Scientist: A tyrosine on a helix, flanked by leucines and basic residues, marks this site on a protein kinase domain-containing protein from Poales. The target sequence is: MSILSQARSSKGTVYWMAPEVAKAKPHGPPADIWSLGCTVLEMLTGRVPYPDMEWTYALLKIGRGIPPEIPNTLSEDARDFIMRCVQKNPDDRPSAAQLLEHPFVQRPLQH

The starting antibody Fv, numbered sequentially along each chain, is: VH: EVQLVESGGGLVQPGGSLRLSCAASGYTFDDYVMHWVRQAPGKGLEWIGGIDPEFGFAIFSPKFKGRFTISADTSKNTAYLQMNSLRAEDTAVYYCARDGPSRGFDYWGQGTLVTVSS VL: DIQMTQSPSSLSASVGDRVTITCRASSSIVGGPVHWYQQKPGKAPKLLIYSTSNLQSGVPSRFSGSRSGTDFTLTISSLQPEDFATYYCQQSFRGITFGQGTKVEIK

Here is the predicted structure of the unmutated complex.
Amino acid sequence: MSILSQARSSKGTVYWMAPEVAKAKPHGPPADIWSLGCTVLEMLTGRVPYPDMEWTYALLKIGRGIPPEIPNTLSEDARDFIMRCVQKNPDDRPSAAQLLEHPFVQRPLQH
Amino acid sequence: EVQLVESGGGLVQPGGSLRLSCAASGYTFDDYVMHWVRQAPGKGLEWIGGIDPEFGFAIFSPKFKGRFTISADTSKNTAYLQMNSLRAEDTAVYYCARDGPSRGFDYWGQGTLVTVSS
Amino acid sequence: DIQMTQSPSSLSASVGDRVTITCRASSSIVGGPVHWYQQKPGKAPKLLIYSTSNLQSGVPSRFSGSRSGTDFTLTISSLQPEDFATYYCQQSFRGITFGQGTKVEIK
Repeated sequence: MSILSQARSSKGTVYWMAPEVAKAKPHGPPADIWSLGCTVLEMLTGRVPYPDMEWTYALLKIGRGIPPEIPNTLSEDARDFIMRCVQKNPDDRPSAAQLLEHPFVQRPLQH
Repeated sequence: EVQLVESGGGLVQPGGSLRLSCAASGYTFDDYVMHWVRQAPGKGLEWIGGIDPEFGFAIFSPKFKGRFTISADTSKNTAYLQMNSLRAEDTAVYYCARDGPSRGFDYWGQGTLVTVSS
Repeated sequence: DIQMTQSPSSLSASVGDRVTITCRASSSIVGGPVHWYQQKPGKAPKLLIYSTSNLQSGVPSRFSGSRSGTDFTLTISSLQPEDFATYYCQQSFRGITFGQGTKVEIK
């Protein structure tokens, strides 16, 4: 696999990378939580994270821990869910189990 | 205290090359992006590009790709701006500036003058 | 590519005046922060306001920043002799772009 092929395949996934992954640091499950937040953001907005941004500039912002814009048009539960996922410090991100208890995920059982 | 000191400016002929240095002290060099900004005499500020020293990854304003490169040596807490094929319009004071996350460019060097003249 | 257009390009004012400088972003997607800098002749720029409205440490409280839509405003509530300078806005949301500058001169 050439250096060029690796760089091109990385471009397609840059916008969902956690800061520690972008910096090639050790990483674990919290990196997936960041990517989950980015995926939820994409599902709700219909746009990739960091929209209209060239991939090298997005990569720089991600490496600095700058999260993608979360529109005010999303519900407060959705915005809170995403904001918790895209925290710079991996230790501040919730676990998957904690996210299952979030209001965004929870539904009333009775009406 | 945070200090940024540019050096390497001077008089250079058109078509020449020059390497500017930005020596940083008083903070953890790898934690901040370093930017280069220039200002032609009597003109406004113009962003050239920046580098994340931990990453070694540089970005550029579209205007400056190809002629200018940015690098960093973390062992010397120093960022560099390599300028090639210099032209008269490259005459300016060149600043380095530290970028805090979401905090803007909070510390600047004093600037170093580059004059491109026959 | 986001352009930042400052207005006015220059102004003359007296000590004690309220001064307002506006920076307009060329794109309606202006969710990102705008920073403001002061520059005196022969000196490097100095950060005044970061992220639209936050006062940098050591900057006098007469400086403030605000936003309305695509318009970002720097306000000096009561101009002092040391405030005669050139002011620049900067967006860092999509790339990095400075406004062209606003020169504040003594009347």

Colleague: That is target Tyr57, near Leu59, Leu60, Lys61 and Arg64. Every structure and outcome here is a model's prediction, and no binding has been measured.

Scientist: What do heavy-chain Phe57Trp and light-chain Gly95Pro do together?

Colleague: Predicted affinity decreases sharply. Phe57, in CDR-H2, lies against target Thr56 and Leu59, while Gly95, in CDR-L3, hydrogen-bonds through its backbone to target Tyr57. The variant has no reliable pose. Extra bulk or a stiffened backbone could be responsible.

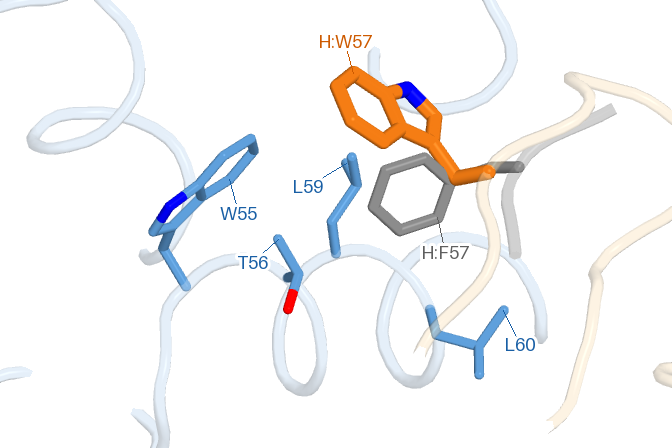
Heavy-chain Phe57Trp near target Thr56, Leu59 and Leu60, with the old side chain gray, the new one orange and target residues blue. In every panel, a dashed line is a polar contact in that particular model; only those that persist from model to model count as bonds in the text.

Scientist: And heavy-chain Ile59Phe?

Colleague: Predicted affinity decreases. Ile59 nestles among target Thr56, Tyr57 and Leu60, and with phenylalanine the model cannot place the antibody confidently. A rigid ring may not fit there.

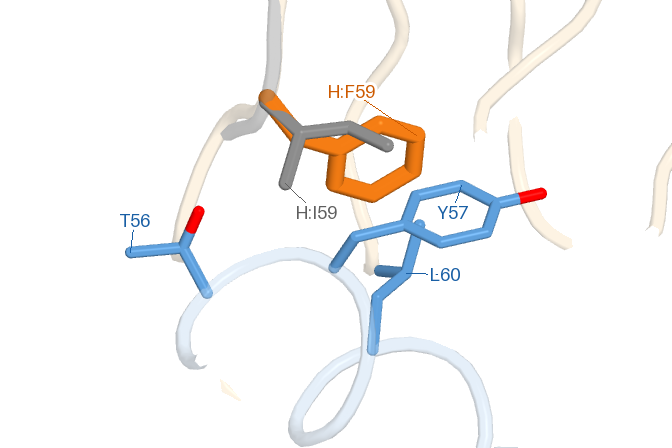
Heavy-chain Ile59Phe, overlaid on the earlier pose, near target Thr56, Tyr57 and Leu60.

Scientist: What about heavy-chain Phe57Tyr?

Colleague: It decreases predicted affinity and leaves the pose uncertain. Tyrosine, like tryptophan, adds size and a polar group, which may suit the patch around target Thr56 and Leu59 poorly.

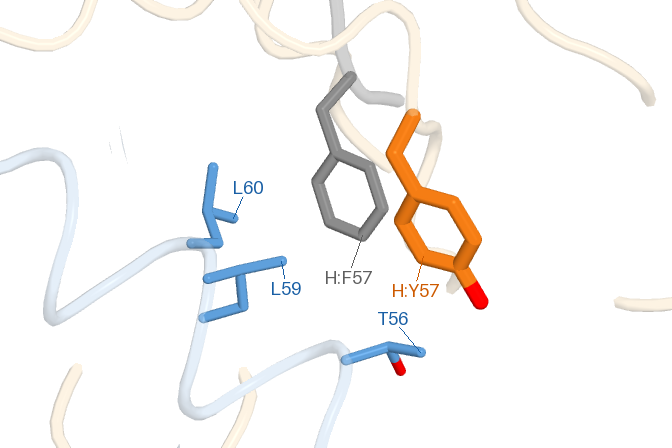
Heavy-chain Phe57Tyr beside target Thr56, Leu59 and Leu60.

Scientist: Suppose we pair light-chain Phe93Tyr with Gly95Trp.

Colleague: Predicted affinity increases, making this the best design so far. Phe93 rested on target Glu69, whereas Tyr93 hydrogen-bonds to the target's Pro51 backbone and touches Met53. Trp95 trades glycine's hydrogen bond for packing on target Glu54. Between them, light-chain Arg94 exchanges its salt bridge to target Asp52 for a bond to that residue's backbone, and escapes the like charge of target Arg47. Either swap could drive the gain.

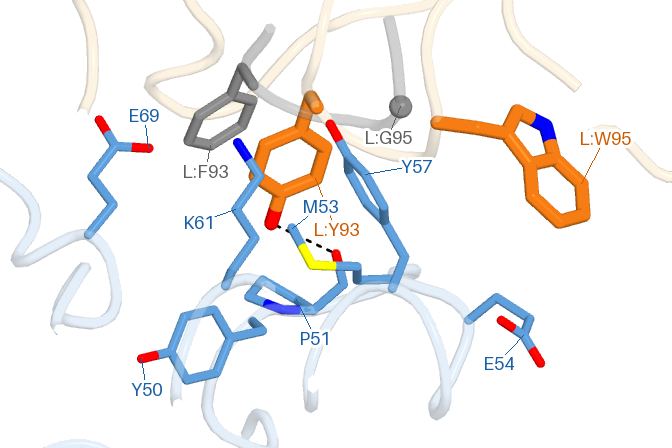
Light-chain Phe93Tyr and Gly95Trp near target Pro51, Met53, Glu54, Tyr57 and Glu69.

Scientist: How do heavy-chain Val33Tyr and light-chain Gly31Lys fare on that background?

Colleague: They bring a large decrease in predicted affinity. Val33 sits against target Leu60 and Arg64, and Gly31 makes a backbone hydrogen bond to target Glu69. No dependable pose emerges, perhaps because larger side chains crowd these close approaches.

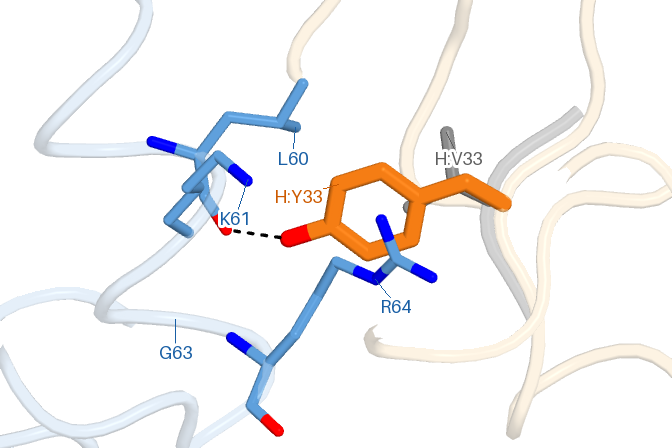
Heavy-chain Val33Tyr near target Leu60 and Arg64.

Scientist: And light-chain Trp95Leu?

Colleague: Predicted affinity increases, and we keep the swap. Leucine retains the contact with target Glu54 and adds target Tyr57, while light-chain Arg94 gains a backbone-to-backbone hydrogen bond with that glutamate. The smaller hydrophobic side chain probably lets the loop settle closer.

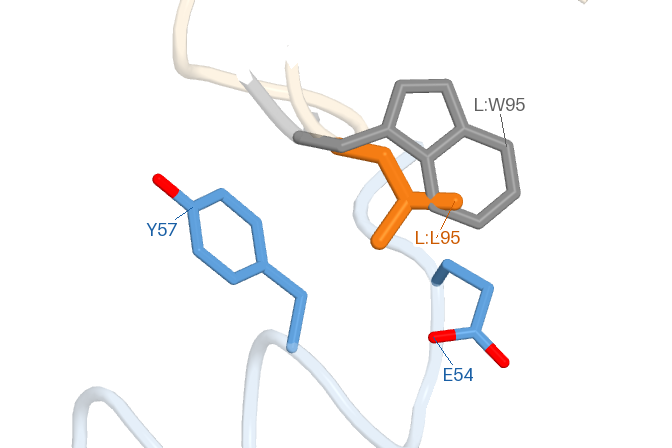
Light-chain Trp95Leu beside target Glu54 and Tyr57.

Scientist: What happens with heavy-chain Asp99His?

Colleague: Predicted affinity decreases steeply. Asp99, in CDR-H3, only grazes target Arg64 by now, yet histidine leaves no trustworthy pose. So light a contact doesn't explain that. The negative charge may complement the arginine or support the loop's shape.

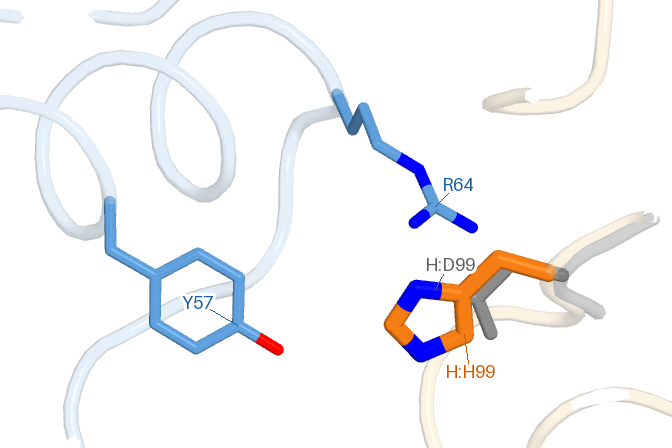
Heavy-chain Asp99His, overlaid on the earlier pose, near target Tyr57 and Arg64.

Scientist: Take heavy-chain Pro101Leu with light-chain Arg94Asp.

Colleague: The pair increases predicted affinity and becomes the best design so far. Proline hardly reached target Arg64, but leucine lies against it and target Ile66, plausibly covering more nonpolar surface. Asp94 gives up arginine's contacts with target Asp52, touches target Met53 and hydrogen-bonds to the target's Glu54 backbone. Elsewhere, heavy-chain Asp30 and light-chain Ser92 gain backbone bonds to target Arg64 and Lys61, respectively, while some light-chain packing on target Pro51 and Tyr57 goes. The credit can't be divided.

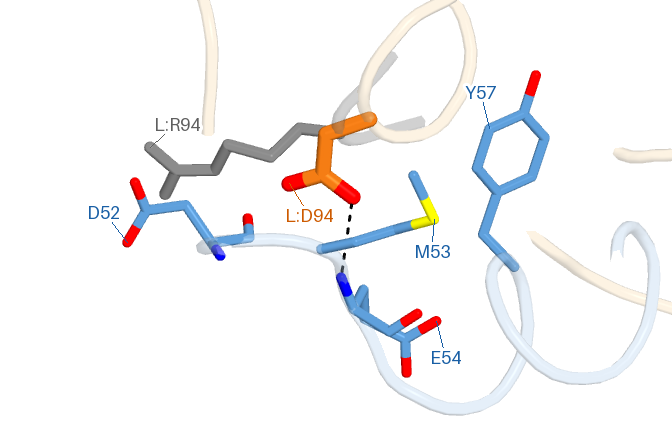
Light-chain Arg94Asp near target Asp52, Met53 and Glu54.

Scientist: What about light-chain Val30Gly with Tyr93Phe?

Colleague: Predicted affinity is essentially unchanged, so neither is kept. Position 30 has no lasting target contact either way. Phe93 loses the hydrogen bond to target Pro51 and only brushes its surroundings, and light-chain Ser92 loses its bond to target Lys61. The tyrosine hydroxyl therefore looks dispensable here.

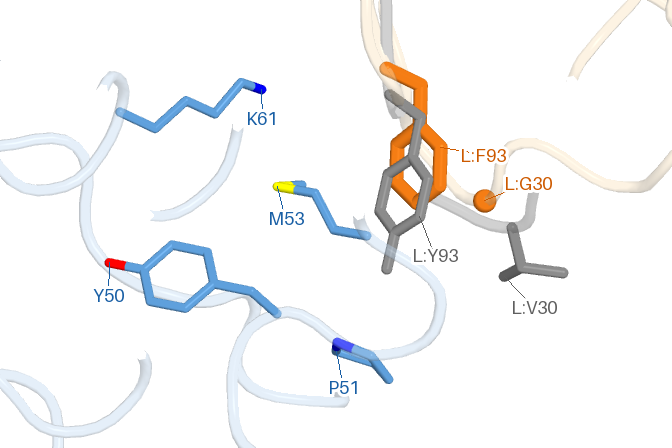
Light-chain Tyr93Phe and Val30Gly, with target Pro51, Met53 and Lys61.

Scientist: And heavy-chain Ile59Leu with light-chain Leu95Ala?

Colleague: There is a large decrease in predicted affinity. Leu59 keeps isoleucine's partners, target Thr56, Tyr57 and Leu60. Ala95, however, loses target Glu54 and scarcely reaches Tyr57. That lost packing is the likelier cause, though the altered branching at 59 could contribute.

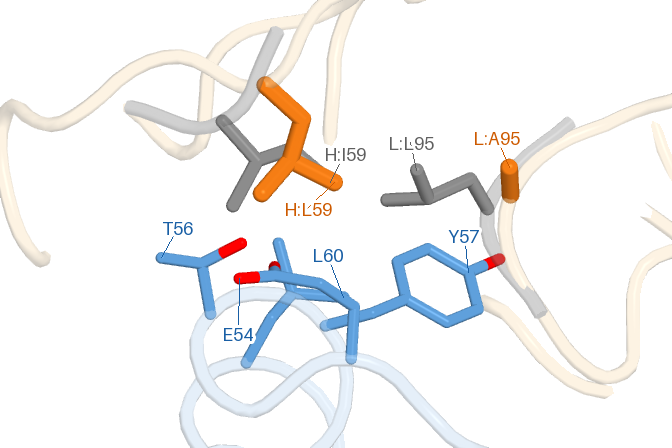
Heavy-chain Ile59Leu and light-chain Leu95Ala near target Glu54, Thr56, Tyr57 and Leu60.

Scientist: Does light-chain Val30Leu change anything?

Colleague: Predicted affinity stays about level, and valine remains. Leucine reaches target Pro51, which valine doesn't, and light-chain Gly31 gains a backbone bond to target Glu69. These peripheral contacts apparently add little.

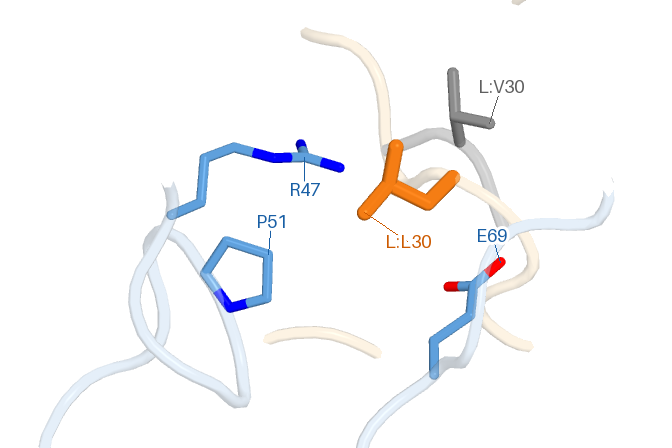
Light-chain Val30Leu near target Arg47, Pro51 and Glu69.

Scientist: How about heavy-chain Tyr32Pro with light-chain Ser92Ile?

Colleague: Predicted affinity decreases greatly. Ile92 preserves serine's backbone bonds to target Tyr57 and Lys61, while Pro32 loses tyrosine's faint contact with target Arg64. Heavy-chain Asp30 also loses target Arg64, heavy-chain Phe57 loses target Leu60, and light-chain Leu95 loses target Glu54. Proline may distort CDR-H1, or isoleucine may crowd CDR-L3.

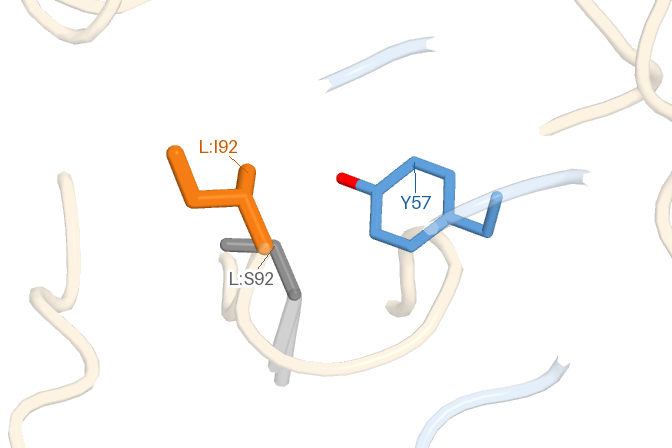
Light-chain Ser92Ile beside target Tyr57.

Scientist: And heavy-chain Phe55Ile?

Colleague: Predicted affinity holds roughly steady, so phenylalanine stays. Its ring covers target Ala22, Lys23 and Leu59, whereas isoleucine meets only Lys23. Light-chain Tyr93 gains a backbone bond to target Lys61, which might compensate.

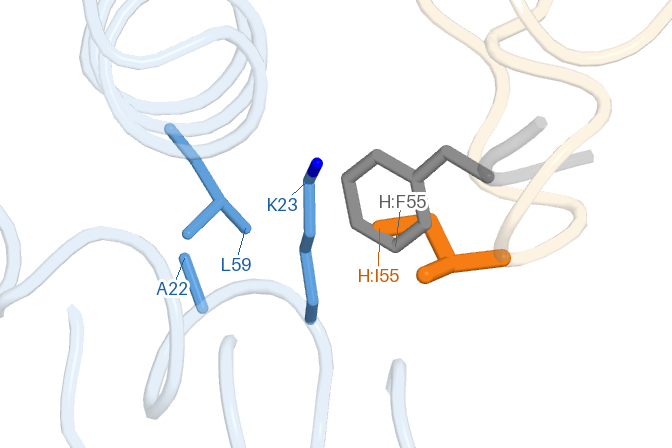
Heavy-chain Phe55Ile near target Ala22, Lys23 and Leu59.

Scientist: What does light-chain Pro33Arg do?

Colleague: It increases predicted affinity, giving a new best design so far. Proline, in CDR-L1, had no stable target contact, but arginine reaches target Glu69 and forms a salt bridge. That seems to outweigh the nearby positive charge of target Lys61 and two losses: heavy-chain Glu54's salt bridge to target Lys25, and light-chain Ser92's bond to target Lys61.

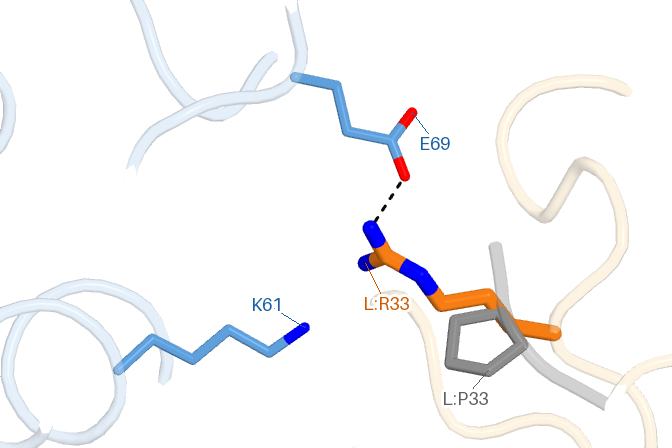
Light-chain Pro33Arg near target Lys61 and Glu69.

Scientist: And heavy-chain Tyr32Met?

Colleague: Predicted affinity barely moves, and the swap is dropped. Both side chains only skim target Arg64, so the ring appears unnecessary.

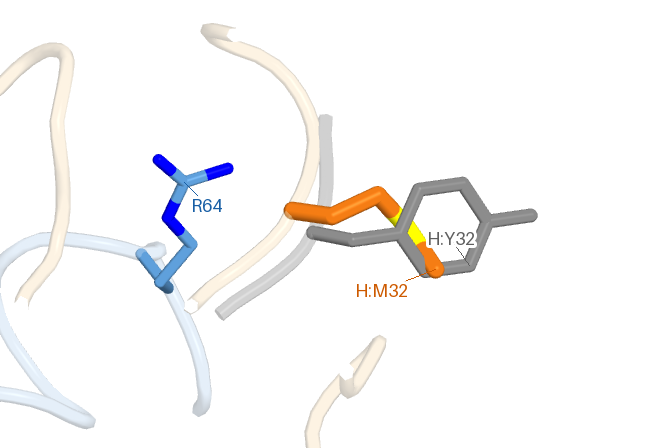
Heavy-chain Tyr32Met near target Arg64.

Scientist: What about light-chain Val30Leu together with Ile96Pro?

Colleague: Predicted affinity is much the same, so neither is adopted. Leu30 finds no consistent partner this time, while Pro96 sits more fully against target Tyr57 than isoleucine does. Heavy-chain Glu54 regains target Lys25, and light-chain Ser92 and Tyr93 make backbone bonds to target Lys61, but light-chain Asp94 loses target Met53. More contacts need not mean tighter predicted binding.

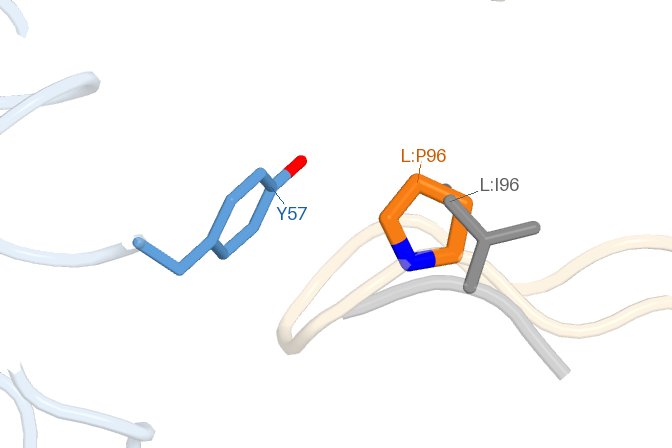
Light-chain Ile96Pro beside target Tyr57.

Scientist: Which design comes out best overall?

Colleague: The one carrying heavy-chain Pro101Leu and light-chain Pro33Arg, Phe93Tyr, Arg94Asp and Gly95Leu. Its predicted affinity is far above the start's, and its interface is confidently modelled. Its sequence is: VH: EVQLVESGGGLVQPGGSLRLSCAASGYTFDDYVMHWVRQAPGKGLEWIGGIDPEFGFAIFSPKFKGRFTISADTSKNTAYLQMNSLRAEDTAVYYCARDGLSRGFDYWGQGTLVTVSS VL: DIQMTQSPSSLSASVGDRVTITCRASSSIVGGRVHWYQQKPGKAPKLLIYSTSNLQSGVPSRFSGSRSGTDFTLTISSLQPEDFATYYCQQSYDLITFGQGTKVEIK

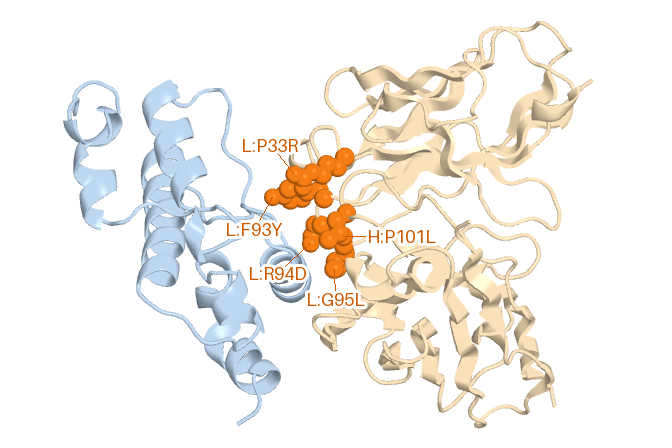
The final complex, with the target pale blue, the binder pale orange and side chains that differ from the start as orange spheres.

Scientist: So what does this target want from a binder?

Colleague: The predictions favor closely fitted hydrophobic side chains over the target helix: heavy-chain Phe57 and Ile59 around Thr56 and Leu60, and light-chain Leu95 against Tyr57. They also favor heavy-chain Leu101 on target Arg64 and Ile66, and light-chain Asp94 on target Met53 and Glu54, though those arrived together. Light-chain 93 accepts either phenylalanine or tyrosine.

Complementary charges surround that core. Light-chain Arg33 pairs with target Glu69, and heavy-chain Asp52 and Glu54 pair with target Arg64 and Lys23, respectively. Heavy-chain 55 and light-chain 30 tolerate the swaps tried.

The predictions argue against larger aromatics at heavy-chain 57 or 59 and histidine in place of heavy-chain Asp99. With less certainty, since these came in pairs, they disfavor proline or alanine at light-chain 95, proline at heavy-chain 32, and extra bulk at heavy-chain 33 or light-chain 31 and 92.